Target, a Pseudomonas TetR/AcrR family transcriptional regulator C-terminal domain-containing protein: MAVVEYLCDDFIIDLRQLDTSTVGLAEGLRLILDQLVAVVTSPRHVAFYRLVVNGTAHVPEVGQTWYEHGPHVWHSLILRLLEGQRGQGAVAADASLSELPHVLFDALFSHLTTRTVMLGQHCTAEAFRPMIDELTGLVLRRLQQN

Starting minibinder, 70 residues: SVREEAEEIVEYGRKNGYSYDEVFEALIDLILDPVDNIDPSDPEAARELVLEALSVLAEMLKEYKRELES

Predicted complex (target, then binder):
């Protein structure tokens, strides 16, 4: 599915250029989730997501490739950020981190696509700031309890 | 054909200085109509149509992006 991989790459270009090495965990998570909002609310992504959803019903490899070159990339970046903070106050050395990328990414992605694709709403990035703050707060509090 | 129509969209965008995003949206709008109206009674034809639509989209966007970068 090199064609689907190529098309997906356009949506992660700016993610690859995002530098979280100089900010704390909370700000790093916000930068990543802000980028997700910018991508998913864009008309280009709304259109592409509709094509993937319709196409994968007939060509299951479309959805598989989309996941590997979309959500999986975002999950891996978030996990890398969390693992980089291990043993540094915000994240305990022995914390269980493997599911937290899904909590952050999947909840926000599902909400964004519900609003922009299923409901067809024109949304500004500002509309999602409260959800980003809630998600990051929940994860940070969870990490503090360990 | 979908390919011929896609080529017309790219040419129009080129002549009018459309952004990559504007061409992307126009091409997807073009190919979503036949994809949304696929006849499920012929699964192999349905598969072929989706693969062709994706191929046309990627080819046209790759070329347009290359031109904008030159």
């Amino acid at each position: 599915m090199a064609v689907v991989e190529y098309l997906c790459d356009d949506f992660i270009i700016d993610l690859r250029q995002l530098d979280t090495s100089t900010v704390g965990l909370a700000e790093g998570l916000r930068l990543i989730l802000d980028q997700l909002v910018a991508v998913v609310t864009s008309p280009r992504h709304v259109a592409f997501y509709r094509l993937v959803v319709n196409g994968t019903a007939h060509v299951p490899e479309v959805g598989q490739t989309w996941y590997e070159h979309g959500p999986h990339v975002w999950h891996s970046l978030i996990l890398r950020l969390l693992e980089g903070q291990r043993g540094q106050g915000a994240v305990a050395a022995d914390a269980s981190l493997s599911e937290l990328p899904h909590v952050l990414f999947d909840a926000l992605f599902s909400h964004l696509t519900t609003r922009t694709v299923m409901l067809g709403q024109h949304c500004t990035a500002e509309a999602f700031r409260p959800m980003i703050d809630e998600l990051t707060g929940l994860v940070l509090r969870r990490l503090q309890q360990n | 054909s979908v390919r011929e129509e896609a080529e017309e969209i790219v040419e129009y965008g080129r002549k009018n200085g459309y952004s990559y995003d504007e061409v992307f949206e126009a091409l997807i709008d073009l190919i979503l109509d036949p994809v949304d109206n696929i006849d499920p009674s012929d699964p192999e034809a349905a598969r072929e149509l989706v693969l062709e639509a994706l191929s046309v989209l990627a080819e046209m966007l790759k070329e347009y992006k290359r031109e904008l970068e030159s």

The target site was mostly helical, with a hydrophobic surface (V3, L7, A47, F48, L51, V59) bordered by polar and charged residues (Y6, D10, R44, R50, N54, H58, E61). The binder met it mainly through helices 2 and 3. All structures and outcomes here were computed, not measured.

## Variant 1: D36H, L51W, K65Y

Together, D36H, L51W and K65Y were expected to weaken binding relative to the starting parent sequence. Binder H36 lost the aspartate's hydrogen bond to target N54, while W51 only kept the leucine's contacts with target M1 and V59. Target D10 lost both its salt bridge to binder position 65 and its hydrogen bond to binder Y20. These polar losses probably mattered.

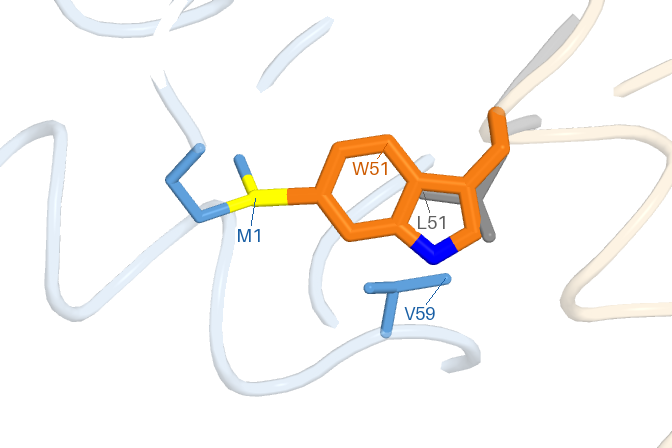
L51W beside target M1 and V59, with the old side chain gray, the new one orange and target residues blue. Throughout, dashed lines are the polar contacts of just the one model drawn; the text follows the consensus of the predictions, so the two can differ.

## Variant 2: V35I

Under V35I, predicted affinity moved upward. Both side chains rested against target N54 from helix 2. Binder L32 also reached N54 and binder Y20 reached target R44, although binder D36 lost its hydrogen bond. The extra methyl group may have improved the fit. V35I entered the parent sequence.

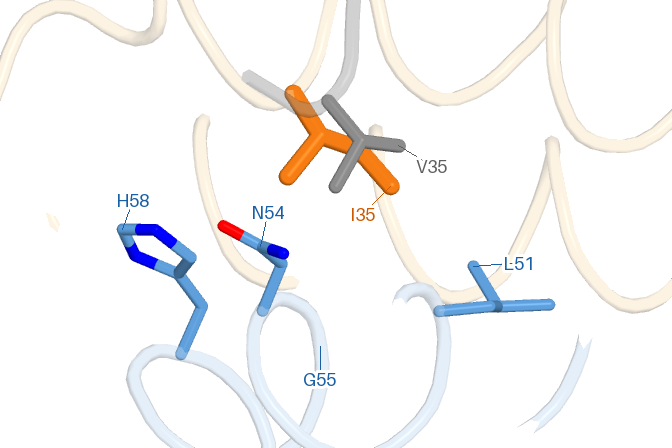
V35I with target L51, N54, G55 and H58.

## Variant 3: S19P, A58E, K65R

According to the prediction, the S19P, A58E, K65R variant bound better than the parent sequence. On helix 3, E58 kept the alanine's contact with target V3 and extended to Y6. Binder R65 preserved the salt bridge to target D10, despite approaching the positive target R44. Loop position 19 made no lasting contact before or after. All three changes were carried forward, their separate effects unknown.

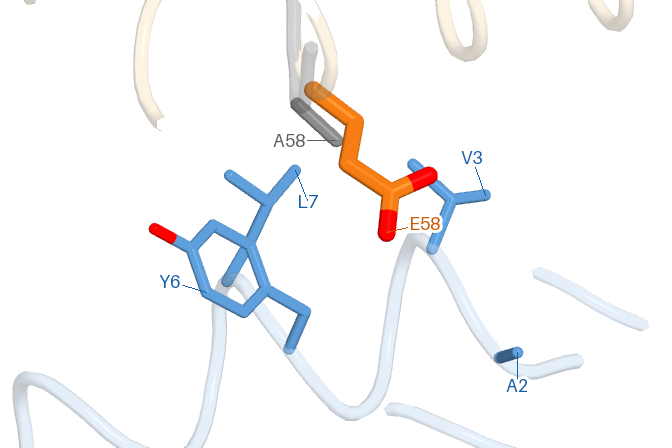
A58E with target A2, V3, Y6 and L7.

## Variant 4: F24M, L32I, R65L

F24M, L32I and R65L were expected to reduce binding. Binder position 24 traded target F48 for L7, and binder I32 no longer reached target N54. Uncharged L65 on the binder could not pair with target D10 as arginine had, a plausible cost that was not isolated.

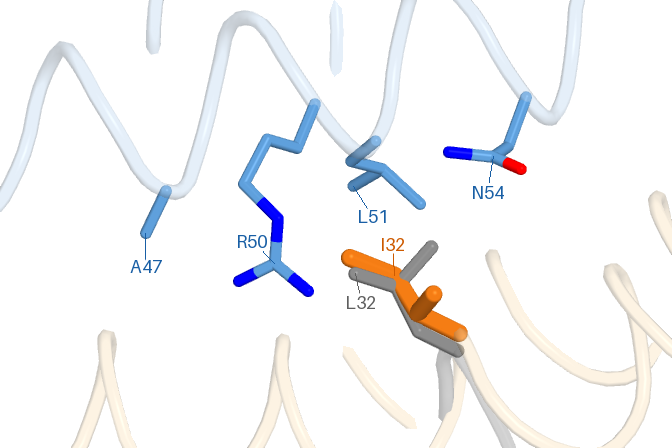
L32I with target A47, R50, L51 and N54.

## Variant 5: V50A

With V50A, computed affinity fell. Valine on helix 3 had nestled against target H58 and V59, which alanine only grazed. Binder A46 also lost target H58, and binder I31 lost target L51. The valine's bulk apparently supported packing beyond its own position.

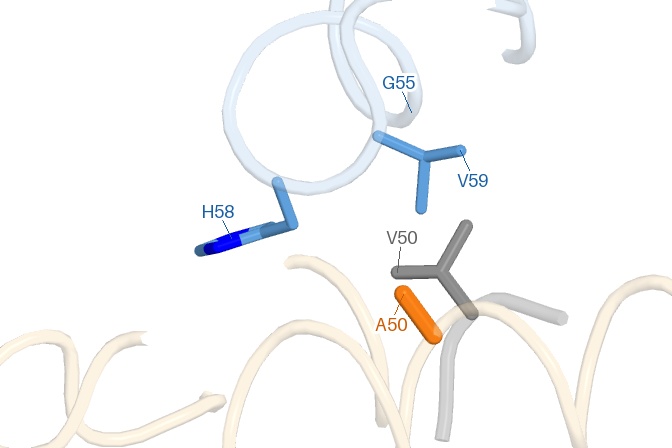
V50A with target G55, H58 and V59.

## Variant 6: D29N, K62F

The D29N, K62F variant was predicted to bind far worse than the parent sequence. Binder D29 on helix 2 had formed a salt bridge with target R50, which the similarly sized but neutral asparagine could not keep. Binder F62 lay against target Y6 as lysine had, making the lost charge the likelier cause.

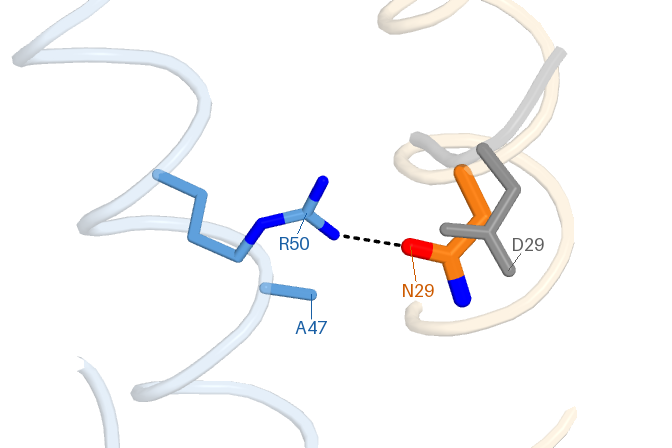
D29N with target A47 and R50.

## Variant 7: P40T

P40T was expected to leave binding about as it was. The binder's loop proline had no stable target contact, and threonine merely brushed target H58, which lost its contact with binder A46. The change was not kept.

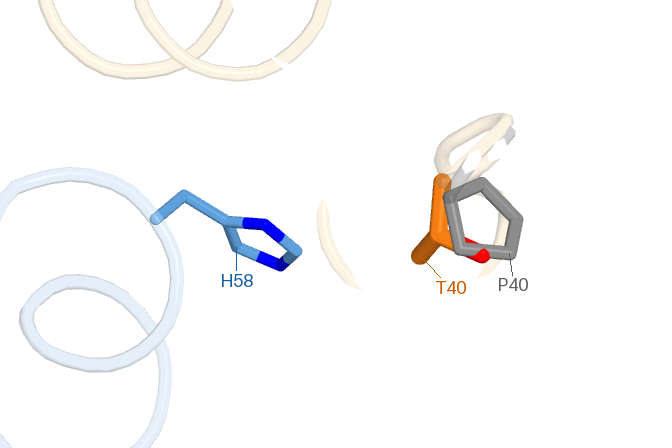
P40T beside target H58.

## Variant 8: E25V

Under E25V, modelled affinity hardly moved. Valine on helix 2 leaned on target P43 just as glutamate had, suggesting that this contact did not need a charge. The parent sequence stood.

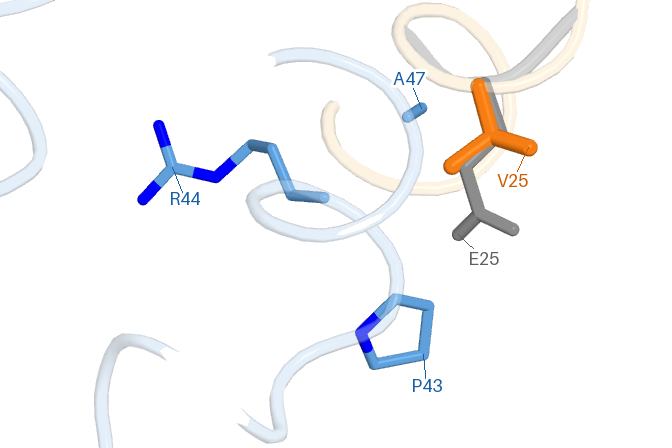
E25V with target P43, R44 and A47.

## Variant 9: E25Q

In the prediction, the E25Q variant bound much like the parent sequence. Glutamine removed the charge while preserving the side chain's length and its contact with target P43. It added no partners and was not retained.

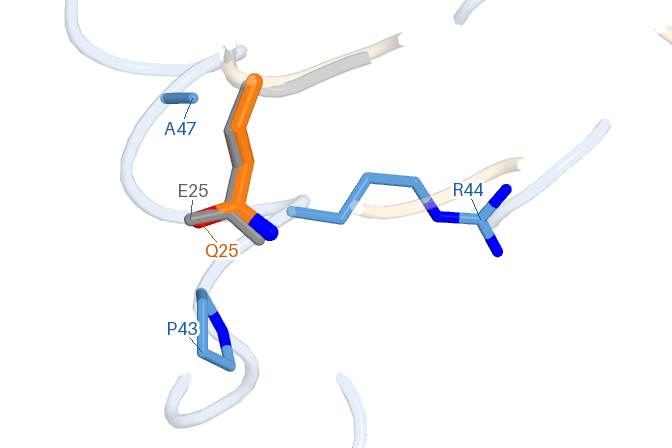
E25Q with target P43, R44 and A47.

## Variant 10: E25A, L54F, E58D

E25A, L54F and E58D were expected to weaken binding greatly. The shorter binder residues A25 and D58 lost target P43 and Y6, respectively. Binder F54 kept target L51 but exchanged target M1 and V3 for V4, F48 and V62, while binder L51 lost target V59. The ring may have disturbed the seating of helix 3, though the truncations could also have been responsible.

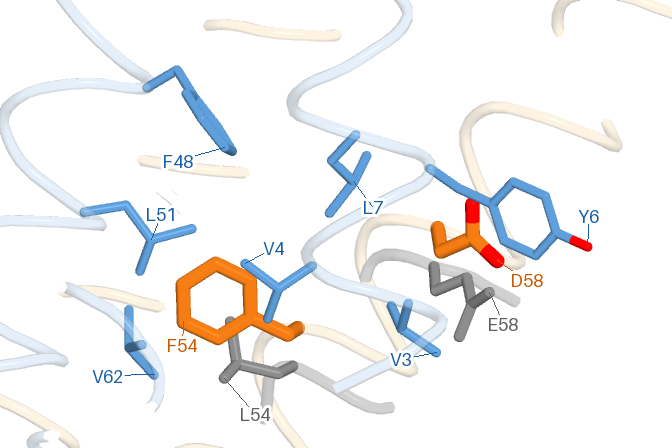
L54F and E58D with target V3, V4, Y6, L7, F48, L51 and V62.

## Variant 11: E25M, I28F, L54T

With E25M, I28F and L54T, predicted affinity stayed about level. Binder M25 added target R44 and A47, and binder F28 added target L7 and F48, but the smaller binder T54 lost target L51. The salt bridge to target R50 passed from binder D29 to D36. Gains and losses may have cancelled, and no change was kept.

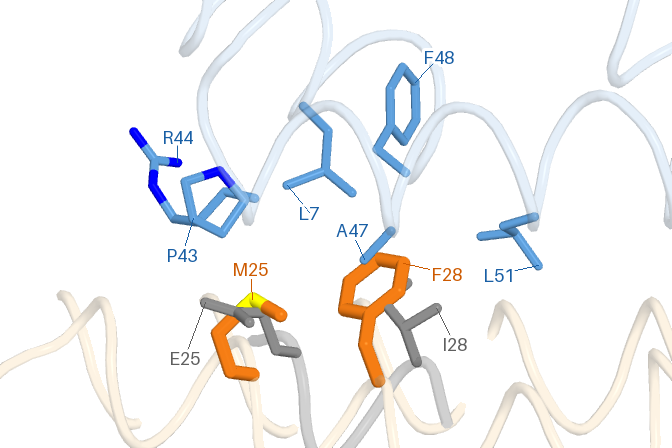
I28F and E25M with target L7, P43, R44, A47, F48 and L51.

## Variant 12: D21W, R47I

The D21W, R47I variant was computed to bind far worse than the parent sequence. Binder D21 on helix 2 had paired with target R44, and binder R47 on helix 3 with target E61. Neither replacement could form a salt bridge, a likely explanation, but the variant could not be placed reliably and its contacts remained unknown.

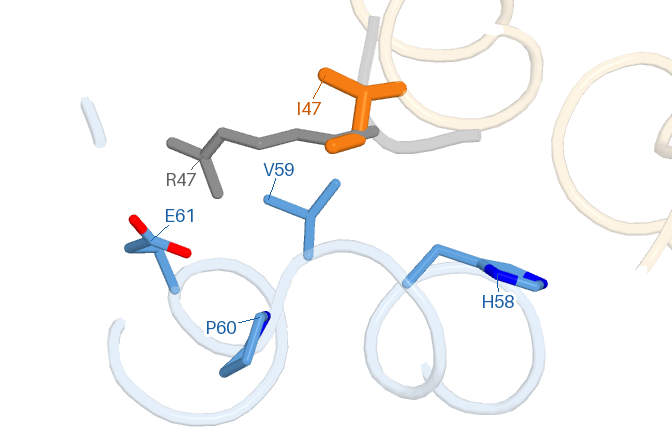
R47I, laid onto the parent sequence's pose, with target H58, V59, P60 and E61.

## Variant 13: F24E, L49K, E58G

F24E, L49K and E58G were expected to weaken binding. Binder E24 gave up target F48 for L7 and a salt bridge to target R44, but sat near the negative target D10. Position 49 stayed off the interface. Binder G58 lost target Y6 and scarcely reached V3, and glycine might also have loosened helix 3.

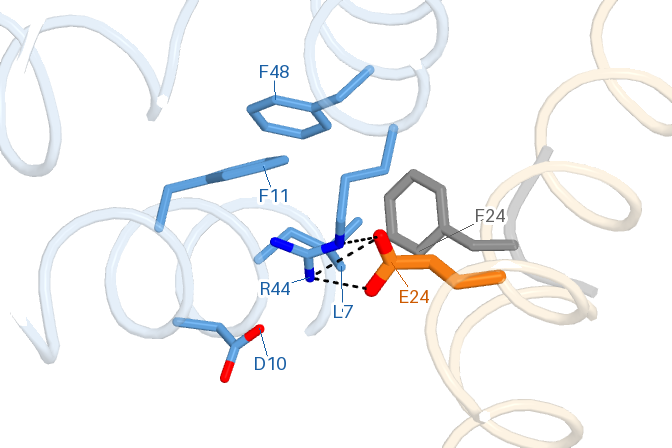
F24E with target L7, D10, F11, R44 and F48.

## Variant 14: F24E, V50T, E67A

Under F24E, V50T and E67A, modelled affinity moved downward. Binder E24 made the same trade as before, and position 67 had no steady partner. The more polar binder T50 lost target H58, and binder R65 lost its salt bridge to target D10. Either loss could have contributed.

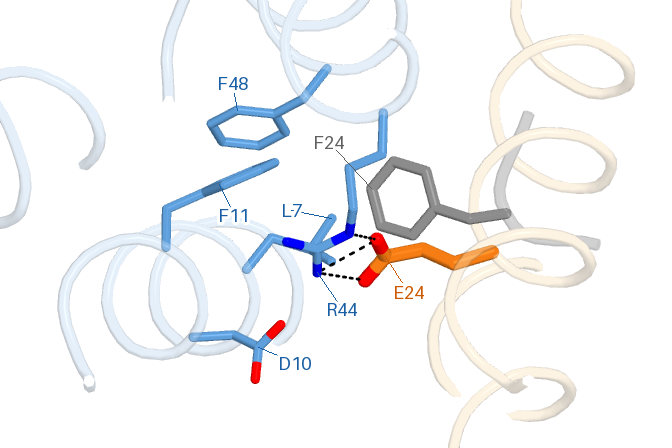
F24E among target L7, D10, F11, R44 and F48.

## Variant 15: F24E, E25I

According to the prediction, the F24E, E25I variant bound better than the parent sequence. Binder E24 again paired with target R44, while I25 spread from target P43 onto R44 and A47. Binder R65 kept target D10 and gained a hydrogen bond to target Y6. The earlier setbacks with F24E thus seemed to depend on its companion changes. Neither change was tested alone, and both were carried forward.

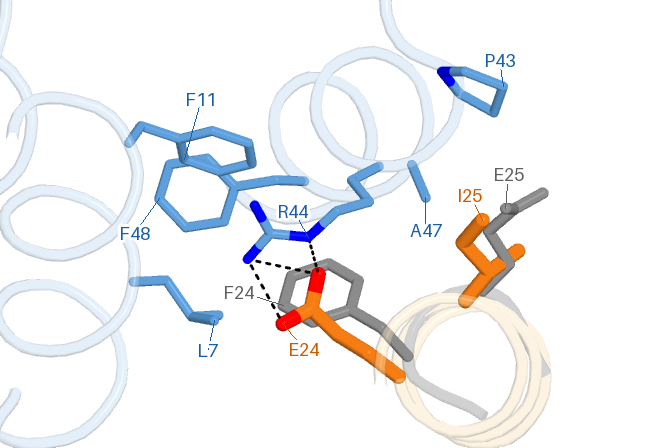
F24E and E25I with target L7, F11, P43, R44, A47 and F48.

## Variant 16: V50S, L61F

V50S with L61F was expected to weaken binding sharply. Binder F61 added target V3 to the existing L7 contact, but the small, polar S50 only skimmed target H58 and V59. The salt bridge from binder D21 to target R44 also disappeared. The result was consistent with V50A, although the larger ring may have shared the blame.

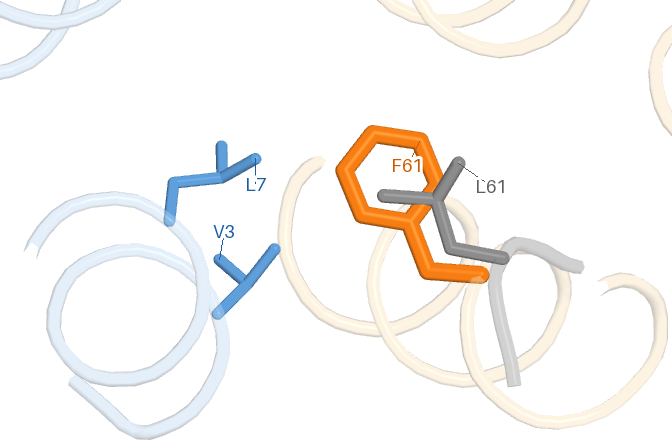
L61F with target V3 and L7.

## Variant 17: V2L, I31T

With V2L and I31T, computed affinity declined. Binder position 2, on helix 1, made no lasting target contact in either form. Binder I31 had pressed against target L51, which threonine hardly reached, so lost hydrophobic packing was the likelier cause.

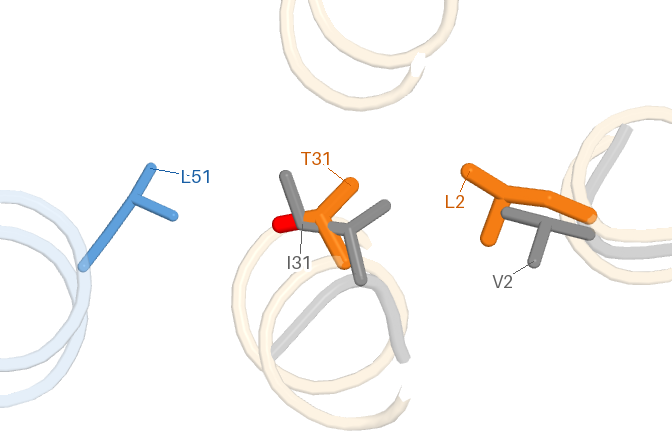
I31T and V2L, shown with target L51.

## Variant 18: E24L, L51Q

The E24L, L51Q variant was predicted to bind about as well as the parent sequence. Binder L24 contacted target L7 and R44, shedding both the salt bridge and the like-charge approach to target D10, effects that may have offset each other. Binder Q51 kept the contact with target V59. Neither change was adopted.

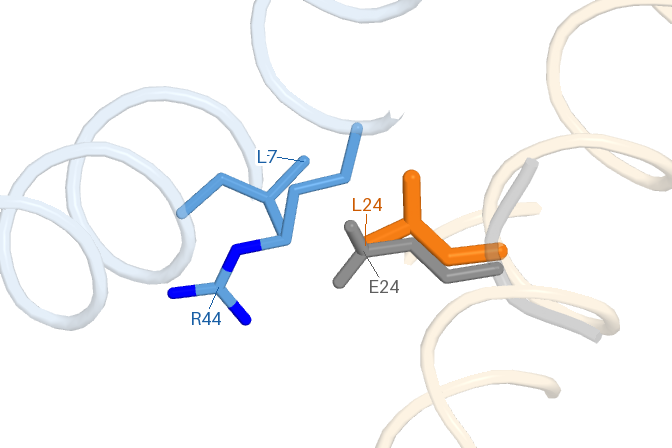
E24L with target L7 and R44.

## Variant 19: L32I

L32I was expected to leave binding essentially unchanged. Isoleucine kept target R50 and L51 and lost N54, apparently at little cost. This pointed toward F24M or R65L in variant 4, although the parent sequence had since changed. L32I was not kept.

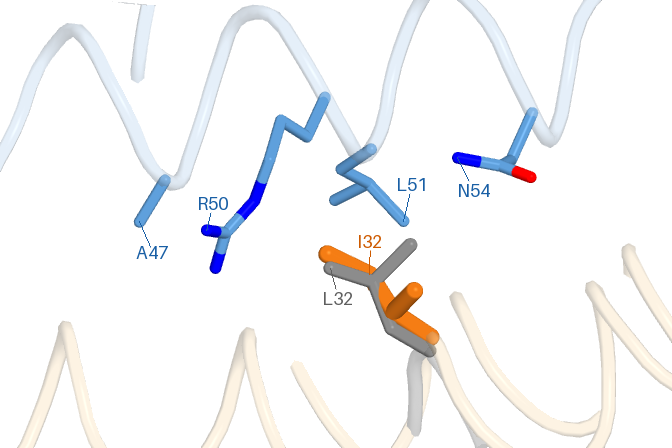
L32I among target A47, R50, L51 and N54.

## Final design

The best design came from variant 15: SVREEAEEIVEYGRKNGYPYDEVEIALIDLILDPIDNIDPSDPEAARELVLEALSVLEEMLKEYRRELES

It carried S19P, F24E, E25I, V35I, A58E and K65R. It was predicted to bind far better than the starting design, with a confidently modelled interface.

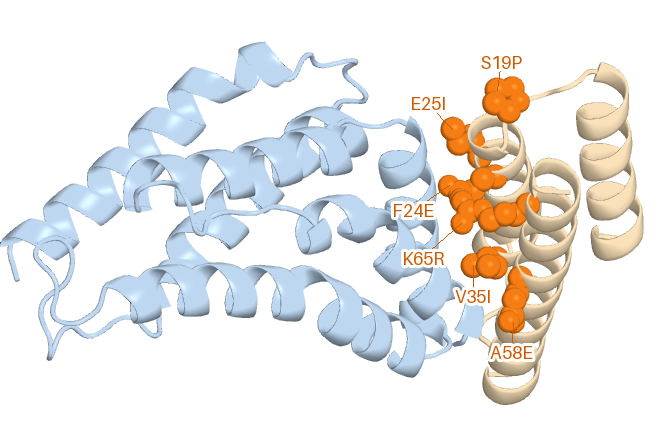
The final complex, with the target pale blue, the binder pale orange and side chains that differ from the start as orange spheres.

The predictions favored aliphatic packing across the site: binder I28, I31 and L54 against target L51, binder I35 against target N54, and binder V50 against target H58 and V59. Single changes supported isoleucine over valine at 35 and valine over alanine at 50. Around this core they favored complementary charges, with binder D21, D29, R47 and R65 facing target R44, R50, E61 and D10, respectively. That evidence came from combined changes, as did the support for binder E58 and the E24, I25 pair.

Binder positions 24, 25, 32, 40 and 51 tolerated some substitution. The changes to avoid, judging from variants predicted to bind worse, were smaller or more polar residues at 31 and 50, removal of the salt-bridging charges at 21, 29, 47 and 65, and, less certainly, shortening E58 or placing an aromatic ring at 54.